Q: What surface does this nanobody cover on its target, a DUF6265 domain-containing protein from an Ignavibacteria bacterium?

Target: MAEIIIILAKLLGVWEGIQGSGIYHEEWRRLSNNLLEGRAYMVKKGEIINPENLKIVIEDDEVYYVADVSHNEAPVRFRMTSFSETILVFENPSHDFPQKITYDLAEEGWLKAVIEAEREGKIRKVEFRLKKTD

Starting nanobody: QVQLQESGGGLVQAGGSLRLSCAASGSIQRIIRGGWYRQAPGKQRELLASIFNDDDTNYADSVKDRFTISRDNAKNTVYLQINSLKPEDTAVYYCNSLWLRFKTTSKHYWGQGTQVTVSS

Structure prediction before any mutation:
Amino acid sequence: MAEIIIILAKLLGVWEGIQGSGIYHEEWRRLSNNLLEGRAYMVKKGEIINPENLKIVIEDDEVYYVADVSHNEAPVRFRMTSFSETILVFENPSHDFPQKITYDLAEEGWLKAVIEAEREGKIRKVEFRLKKTD
Amino acid sequence: QVQLQESGGGLVQAGGSLRLSCAASGSIQRIIRGGWYRQAPGKQRELLASIFNDDDTNYADSVKDRFTISRDNAKNTVYLQINSLKPEDTAVYYCNSLWLRFKTTSKHYWGQGTQVTVSS
Repeated sequence: MAEIIIILAKLLGVWEGIQGSGIYHEEWRRLSNNLLEGRAYMVKKGEIINPENLKIVIEDDEVYYVADVSHNEAPVRFRMTSFSETILVFENPSHDFPQKITYDLAEEGWLKAVIEAEREGKIRKVEFRLKKTD
Repeated sequence: QVQLQESGGGLVQAGGSLRLSCAASGSIQRIIRGGWYRQAPGKQRELLASIFNDDDTNYADSVKDRFTISRDNAKNTVYLQINSLKPEDTAVYYCNSLWLRFKTTSKHYWGQGTQVTVSS
């Protein structure tokens, strides 16, 4: 538990990266020892697009990544299935895309995120490379 | 909101060709997967071809040597070239796109369909 709190502390701050023709933005802050609150969005031509409200919650000795979008769908939850000093892995096998989120914080000042799912016989991935801006 | 519009269908003689287009409009980020389906009267909708964001393509065995899927990311458009058409290819053709809305969410969108009619 203390190890998880340490790796989660590395996630705090503001992260940005180029994604296609826009700038992907993700930010995290700690509300309590058991709760991080995050927000993610794209900036394109000066406009904020598709904001997501995010949480990482510790409940009953499990850790959940929770994404709540602005449309009429229920929040999506991904359970932490593994971690190290620099890697966080969250999974939801019943989700369409993604089924797995991997955060890699091994390179100081960088957050590398990989989202993936198996579709049509292969693992399909999308990668985000984000730089800390604060 | 994303809307898909198919075009390029119509009446064609057997042996002919058509190029179907699926243009996406609205607030969208990028396509993870584009797919073309068809449904003949009284039959189930079937997947014909798909293309992923890494340009990997898949085809149903029934069409693999006659149909070609492609995409143009600048136009947010997925194409299906359908060659050597036979009367049994007569159906409504639908496109489907899986869009990455954000890092943790995606959504399927369907077009309204375009009729392809192949006369003998």

A: It covers a face of strands and adjoining loops. Numbering runs sequentially along each chain, without an antibody scheme. CDR3 lies across the target's Tyr24, Glu52, Tyr65 and Phe97, while CDR2 meets its charged stretch from Arg119 to Arg124. All structures and outcomes here are computed, and none reflects a measured affinity.

Q: What do the binder mutations I32L, R33Y and S106G do?

A: Computed binding goes down, so the starting design remains the running best. Leu32 still rests against the target's Phe97, but Tyr33 trades a salt bridge with the target's Glu120 for a hydrogen bond, and Gly106 holds Phe97 by backbone alone. Either loss could matter.

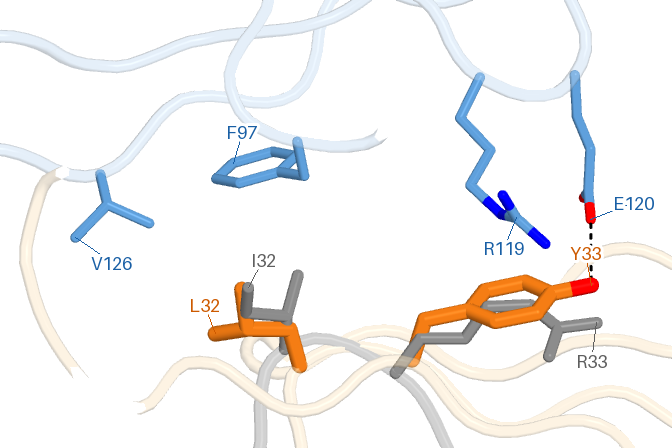
R33Y and I32L near Phe97, Arg119 and Glu120, with old side chains gray, new ones orange and target residues blue. These views use one predicted model apiece and draw its polar contacts as dashes; only those that persist from model to model count as bonds in the text.

Q: And R33D, F52V and N53A?

A: This candidate also lowers computed binding and is dropped. Asp33 forms salt bridges with the target's Arg119 and Arg124, but the smaller Val52 no longer reaches Arg119 or Glu120, and Ala53 makes no lasting contact. The binder's Ser50 and Asp56 also lose polar links, so the new charge pairs may not cover the losses.

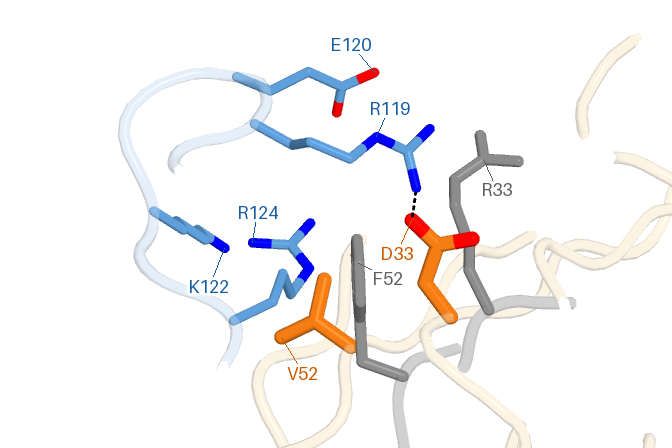
F52V and R33D beside the target's Arg119, Glu120 and Arg124.

Q: What about R101M, T104M and T105G?

A: Computed binding goes up, making this the running best. Met101 keeps a backbone hydrogen bond to the target's Asn50. Met104 extends threonine's contacts to the target's Pro98 and Ile101, and the backbones of binder residues 103 to 105 now all bond to the target's Glu52. Glycine may help the loop settle there, though no mutation can be credited alone.

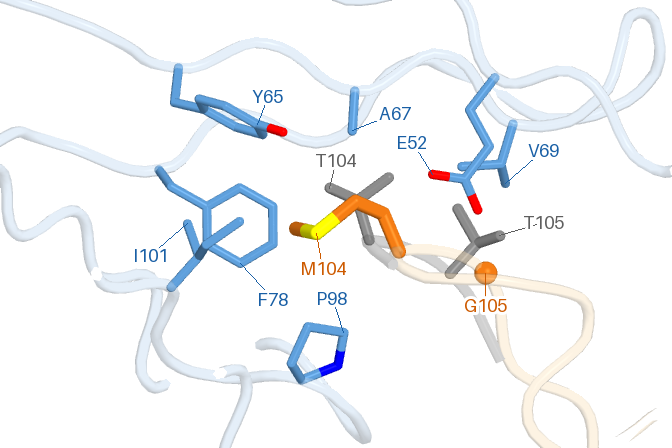
T104M and T105G among the target's Glu52, Tyr65, Pro98 and Ile101.

Q: How do I28K and S106R fare?

A: Computed binding falls sharply, and both are discarded. Ile28 only grazes the target's Lys44, while Ser106 sits against its Phe97 and bonds to that backbone. Charge repulsion at the first site or crowding at the second is plausible, but the candidate has no reliable placement from which to judge.

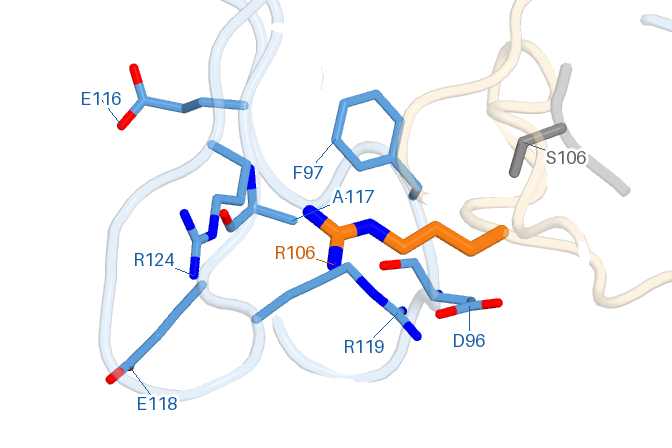
S106R laid onto the earlier design's pose, near the target's Asp96, Phe97 and Arg119.

Q: What happens with F52W and M104S?

A: Computed binding holds about level, and the running best stands. Trp52 keeps phenylalanine's contacts and adds a hydrogen bond to the target's Glu120. Ser104 exchanges methionine's broad packing for hydrogen bonds to the target's Glu52 and Tyr65. Gains and losses may cancel.

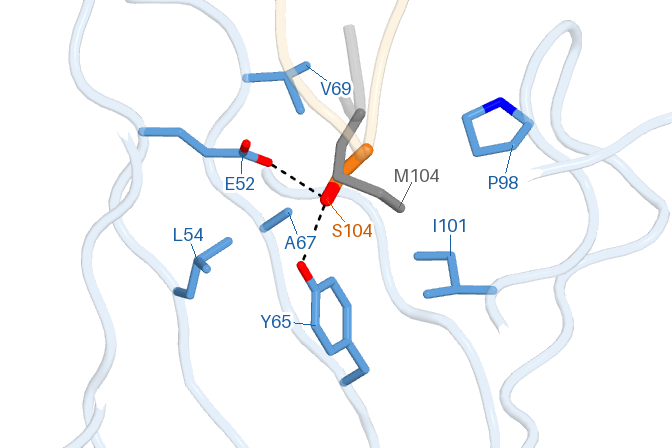
M104S near the target's Glu52, Tyr65 and Ile101.

Q: And M104F alone?

A: It brings a large drop in computed binding, so Met104 stays. The ring reaches the target's Leu54 and Ile115, but loses Phe78, Pro98 and the backbone bond to Glu52. The binder's neighboring Phe102 also shifts its contacts, suggesting that a rigid ring displaces the loop.

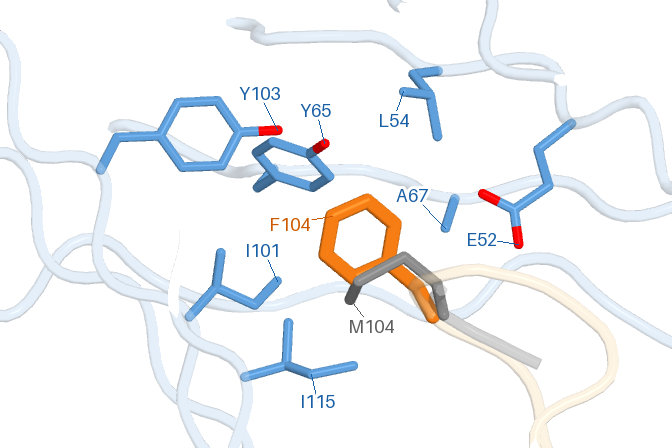
M104F among the target's Glu52, Leu54, Tyr65 and Ile115.

Q: What do R33S, S50R and M101I give?

A: Lower computed binding, so none is kept. The salt bridge to the target's Glu120 passes from binder position 33 to Arg50, and the binder's Phe52 loses the target's Arg119. The new Ile101 adds contact with the target's Asn50 and His71, apparently too little to compensate.

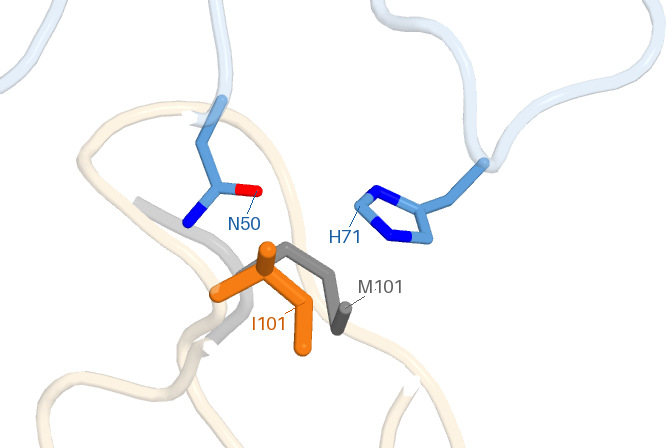
M101I beside the target's Asn50 and His71.

Q: What does F102G do?

A: Computed binding rises, and this becomes the running best. Phe102 lies against the target's Tyr24, Ala40, Tyr41, Met42 and Glu52, whereas glycine makes only glancing contact. However, the binder's Ile28 and Gln29 gain hydrogen bonds to the target's Lys44 and Asn50. Removing the ring may let CDR1 approach more closely.

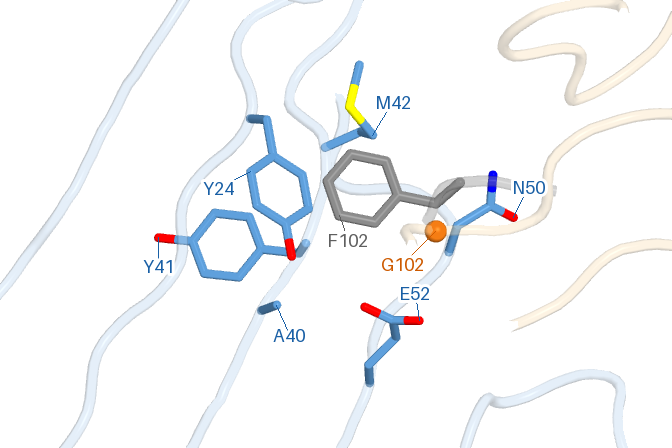
F102G near the target's Tyr24, Met42, Asn50 and Glu52.

Q: And S106A?

A: Computed binding is essentially unchanged, and serine stays. Alanine still touches the target's Phe97 but cannot make the hydroxyl's bond to its backbone, so that bond seems dispensable here.

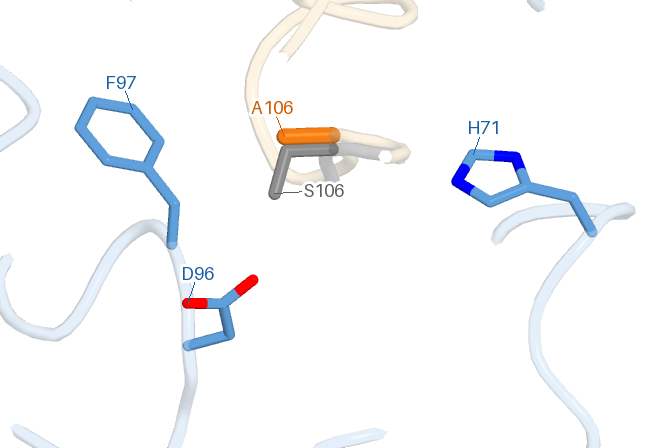
S106A beside the target's Asp96 and Phe97.

Q: What about F52W and M104S, now with Gly102 in the binder?

A: This time computed binding goes up, and both join the running best. Trp52 again bonds to the target's Glu120. Ser104 bonds to the target's Glu52 and Tyr65, now also keeping the backbone link to Glu52, and the binder's Ser106 gains a backbone bond with the target's Phe97. The pair's value depends on position 102, perhaps because glycine lets the loop adjust.

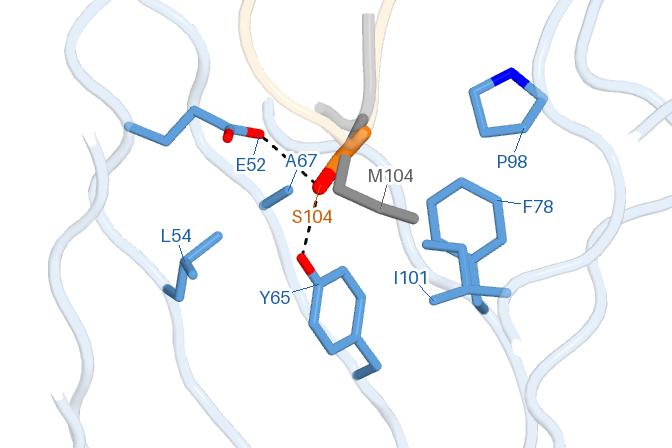
M104S with the target's Glu52, Tyr65 and Phe78.

Q: How does N58L fare?

A: There is little change in computed binding, and it is not adopted. Leucine leans on the target's Glu120, which asparagine only brushes, but nonpolar contact with a charged residue probably offers little.

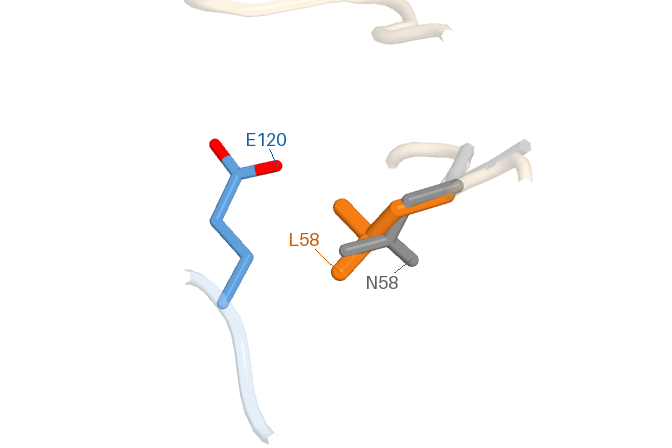
N58L next to the target's Glu120.

Q: And L98V, G102L and G105S?

A: Computed binding declines, leaving the running best in place. Val98 loses leucine's faint contacts, and Ser105 meets the target's Val69. Leu102 refills the site by the target's Tyr24 and Met42, while the binder's Gln29 loses its bond to the target's Asn50. That fits the idea that bulk at 102 hinders CDR1, without isolating it.

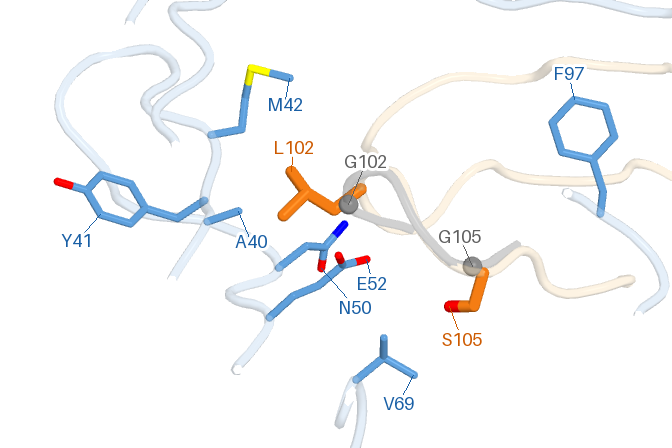
G102L and G105S near the target's Met42, Asn50 and Val69.

Q: What comes of I32V and S50H?

A: Computed binding stays about the same, so neither is carried forward. Val32 still meets the target's Phe97. His50 keeps serine's bond to the target's Glu120 and adds packing, but the binder's Arg33 loses its salt bridge there, possibly an even trade.

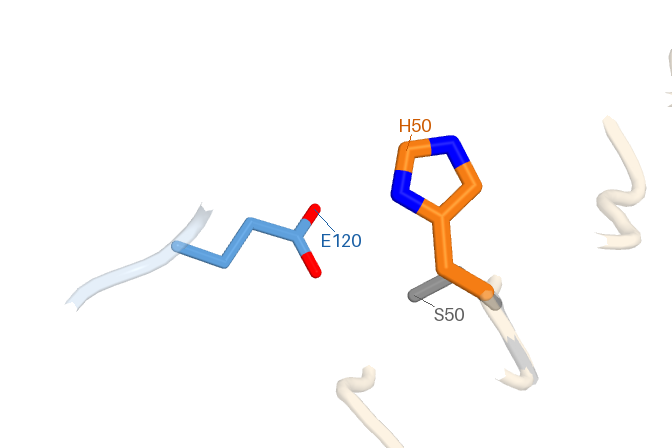
S50H beside the target's Glu120.

Q: And I32L with N53L?

A: Again computed binding hardly moves, and the running best is unchanged. Leu32 preserves contact with the target's Phe97. Leu53 gives up asparagine's bond to the backbone of the target's Lys125, while the binder's Ser27 gains contacts with the target's Glu47 and Ile49, which may offset it.

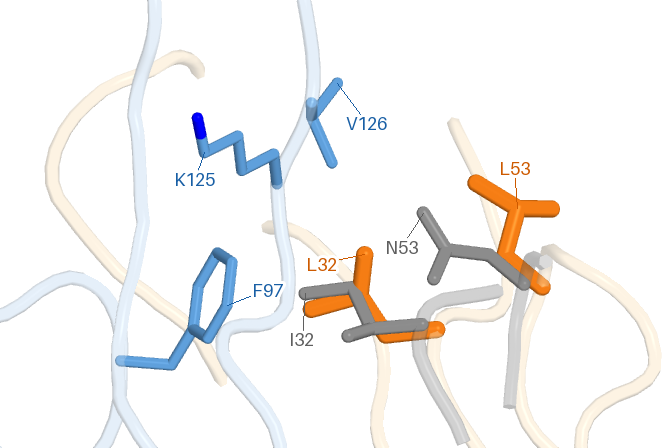
I32L and N53L near the target's Phe97, Lys125 and Val126.

Q: What do N53E, S104L and G105D do?

A: They send computed binding down and are set aside. Glu53 loses the bond to the target's Lys125, and Asp105 bonds to its His71 and His95. Leu104 makes nonpolar contacts much like methionine's but drops serine's bonds to the target's Glu52 and Tyr65. As with Phe104, losing Glu52 may be costly.

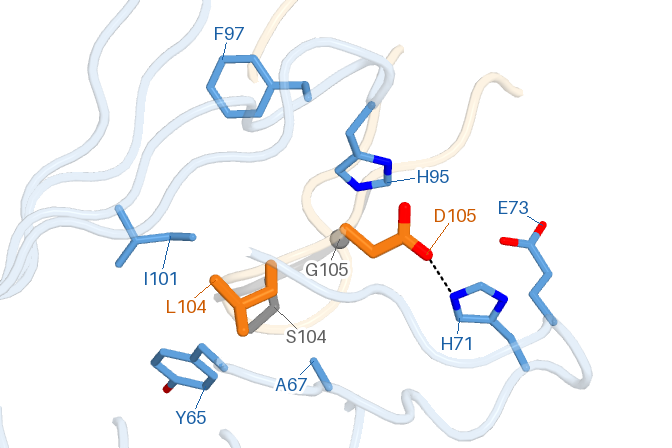
S104L and G105D among the target's Tyr65, His71 and His95.

Q: And D54S, S104F and S106R?

A: Computed binding drops steeply, and the candidate is rejected. The mutations remove Asp54's salt bridge to the target's Arg124 and replace two hydrogen-bonding serines with bulky residues. No dependable complex emerges, so the cause is uncertain, although Phe104 and Arg106 each appear in an earlier steep fall.

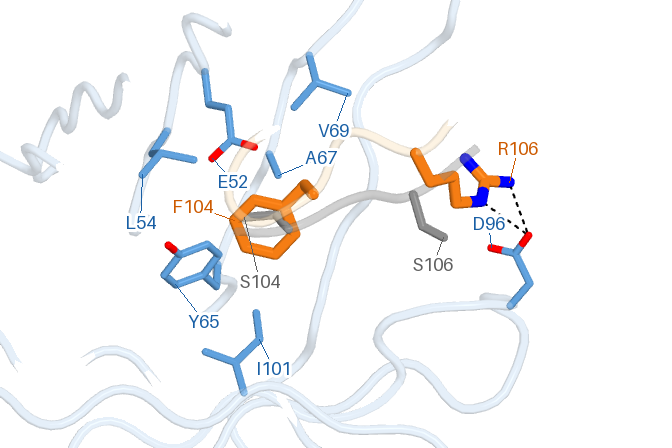
S104F and S106R near the target's Glu52, Tyr65 and Asp96.

Q: Which design is best overall?

A: The one carrying F52W, R101M, F102G, T104S and T105G. Its computed binding is far above the start's, and its interface is predicted with confidence.

Final nanobody: QVQLQESGGGLVQAGGSLRLSCAASGSIQRIIRGGWYRQAPGKQRELLASIWNDDDTNYADSVKDRFTISRDNAKNTVYLQINSLKPEDTAVYYCNSLWLMGKSGSKHYWGQGTQVTVSS

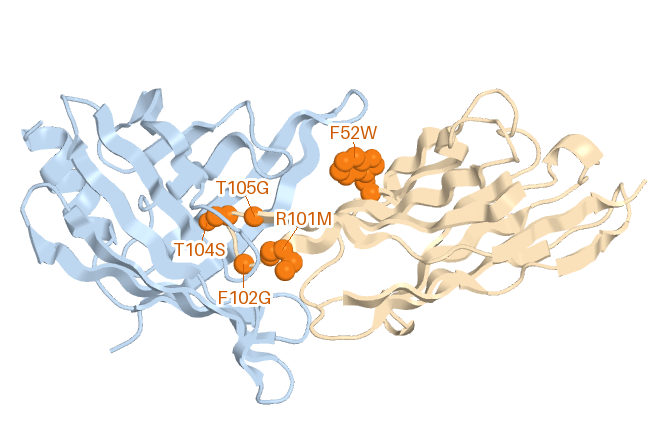
The whole final complex, with the target pale blue, the binder pale orange and side chains that differ from the start as orange spheres.

Q: So what does this target want from a binder?

A: The predictions favor a compact, flexible CDR3 around Lys103, which lies among the target's Tyr24, Tyr103, Ile115 and Phe128 and pairs with its Glu26, though that lysine is never varied. They favor glycine at binder position 102 and, alongside it, a serine at 104 that bonds to the target's Glu52 and Tyr65. Met101 and Gly105 are supported only as part of a group. Small residues at binder position 106 and aliphatic ones at 32 suit the target's Phe97.

At the charged stretch, the preferred arrangement has a large aromatic at binder position 52, Arg33 facing the target's Glu120, and Asp54 and Asp56 facing its Arg124. Binder positions 53 and 58 appear tolerant of leucine. The predictions argue against phenylalanine at 104 and bulk at 102 and, less certainly, against arginine at 106 or any change that breaks the loop's hold on the target's Glu52.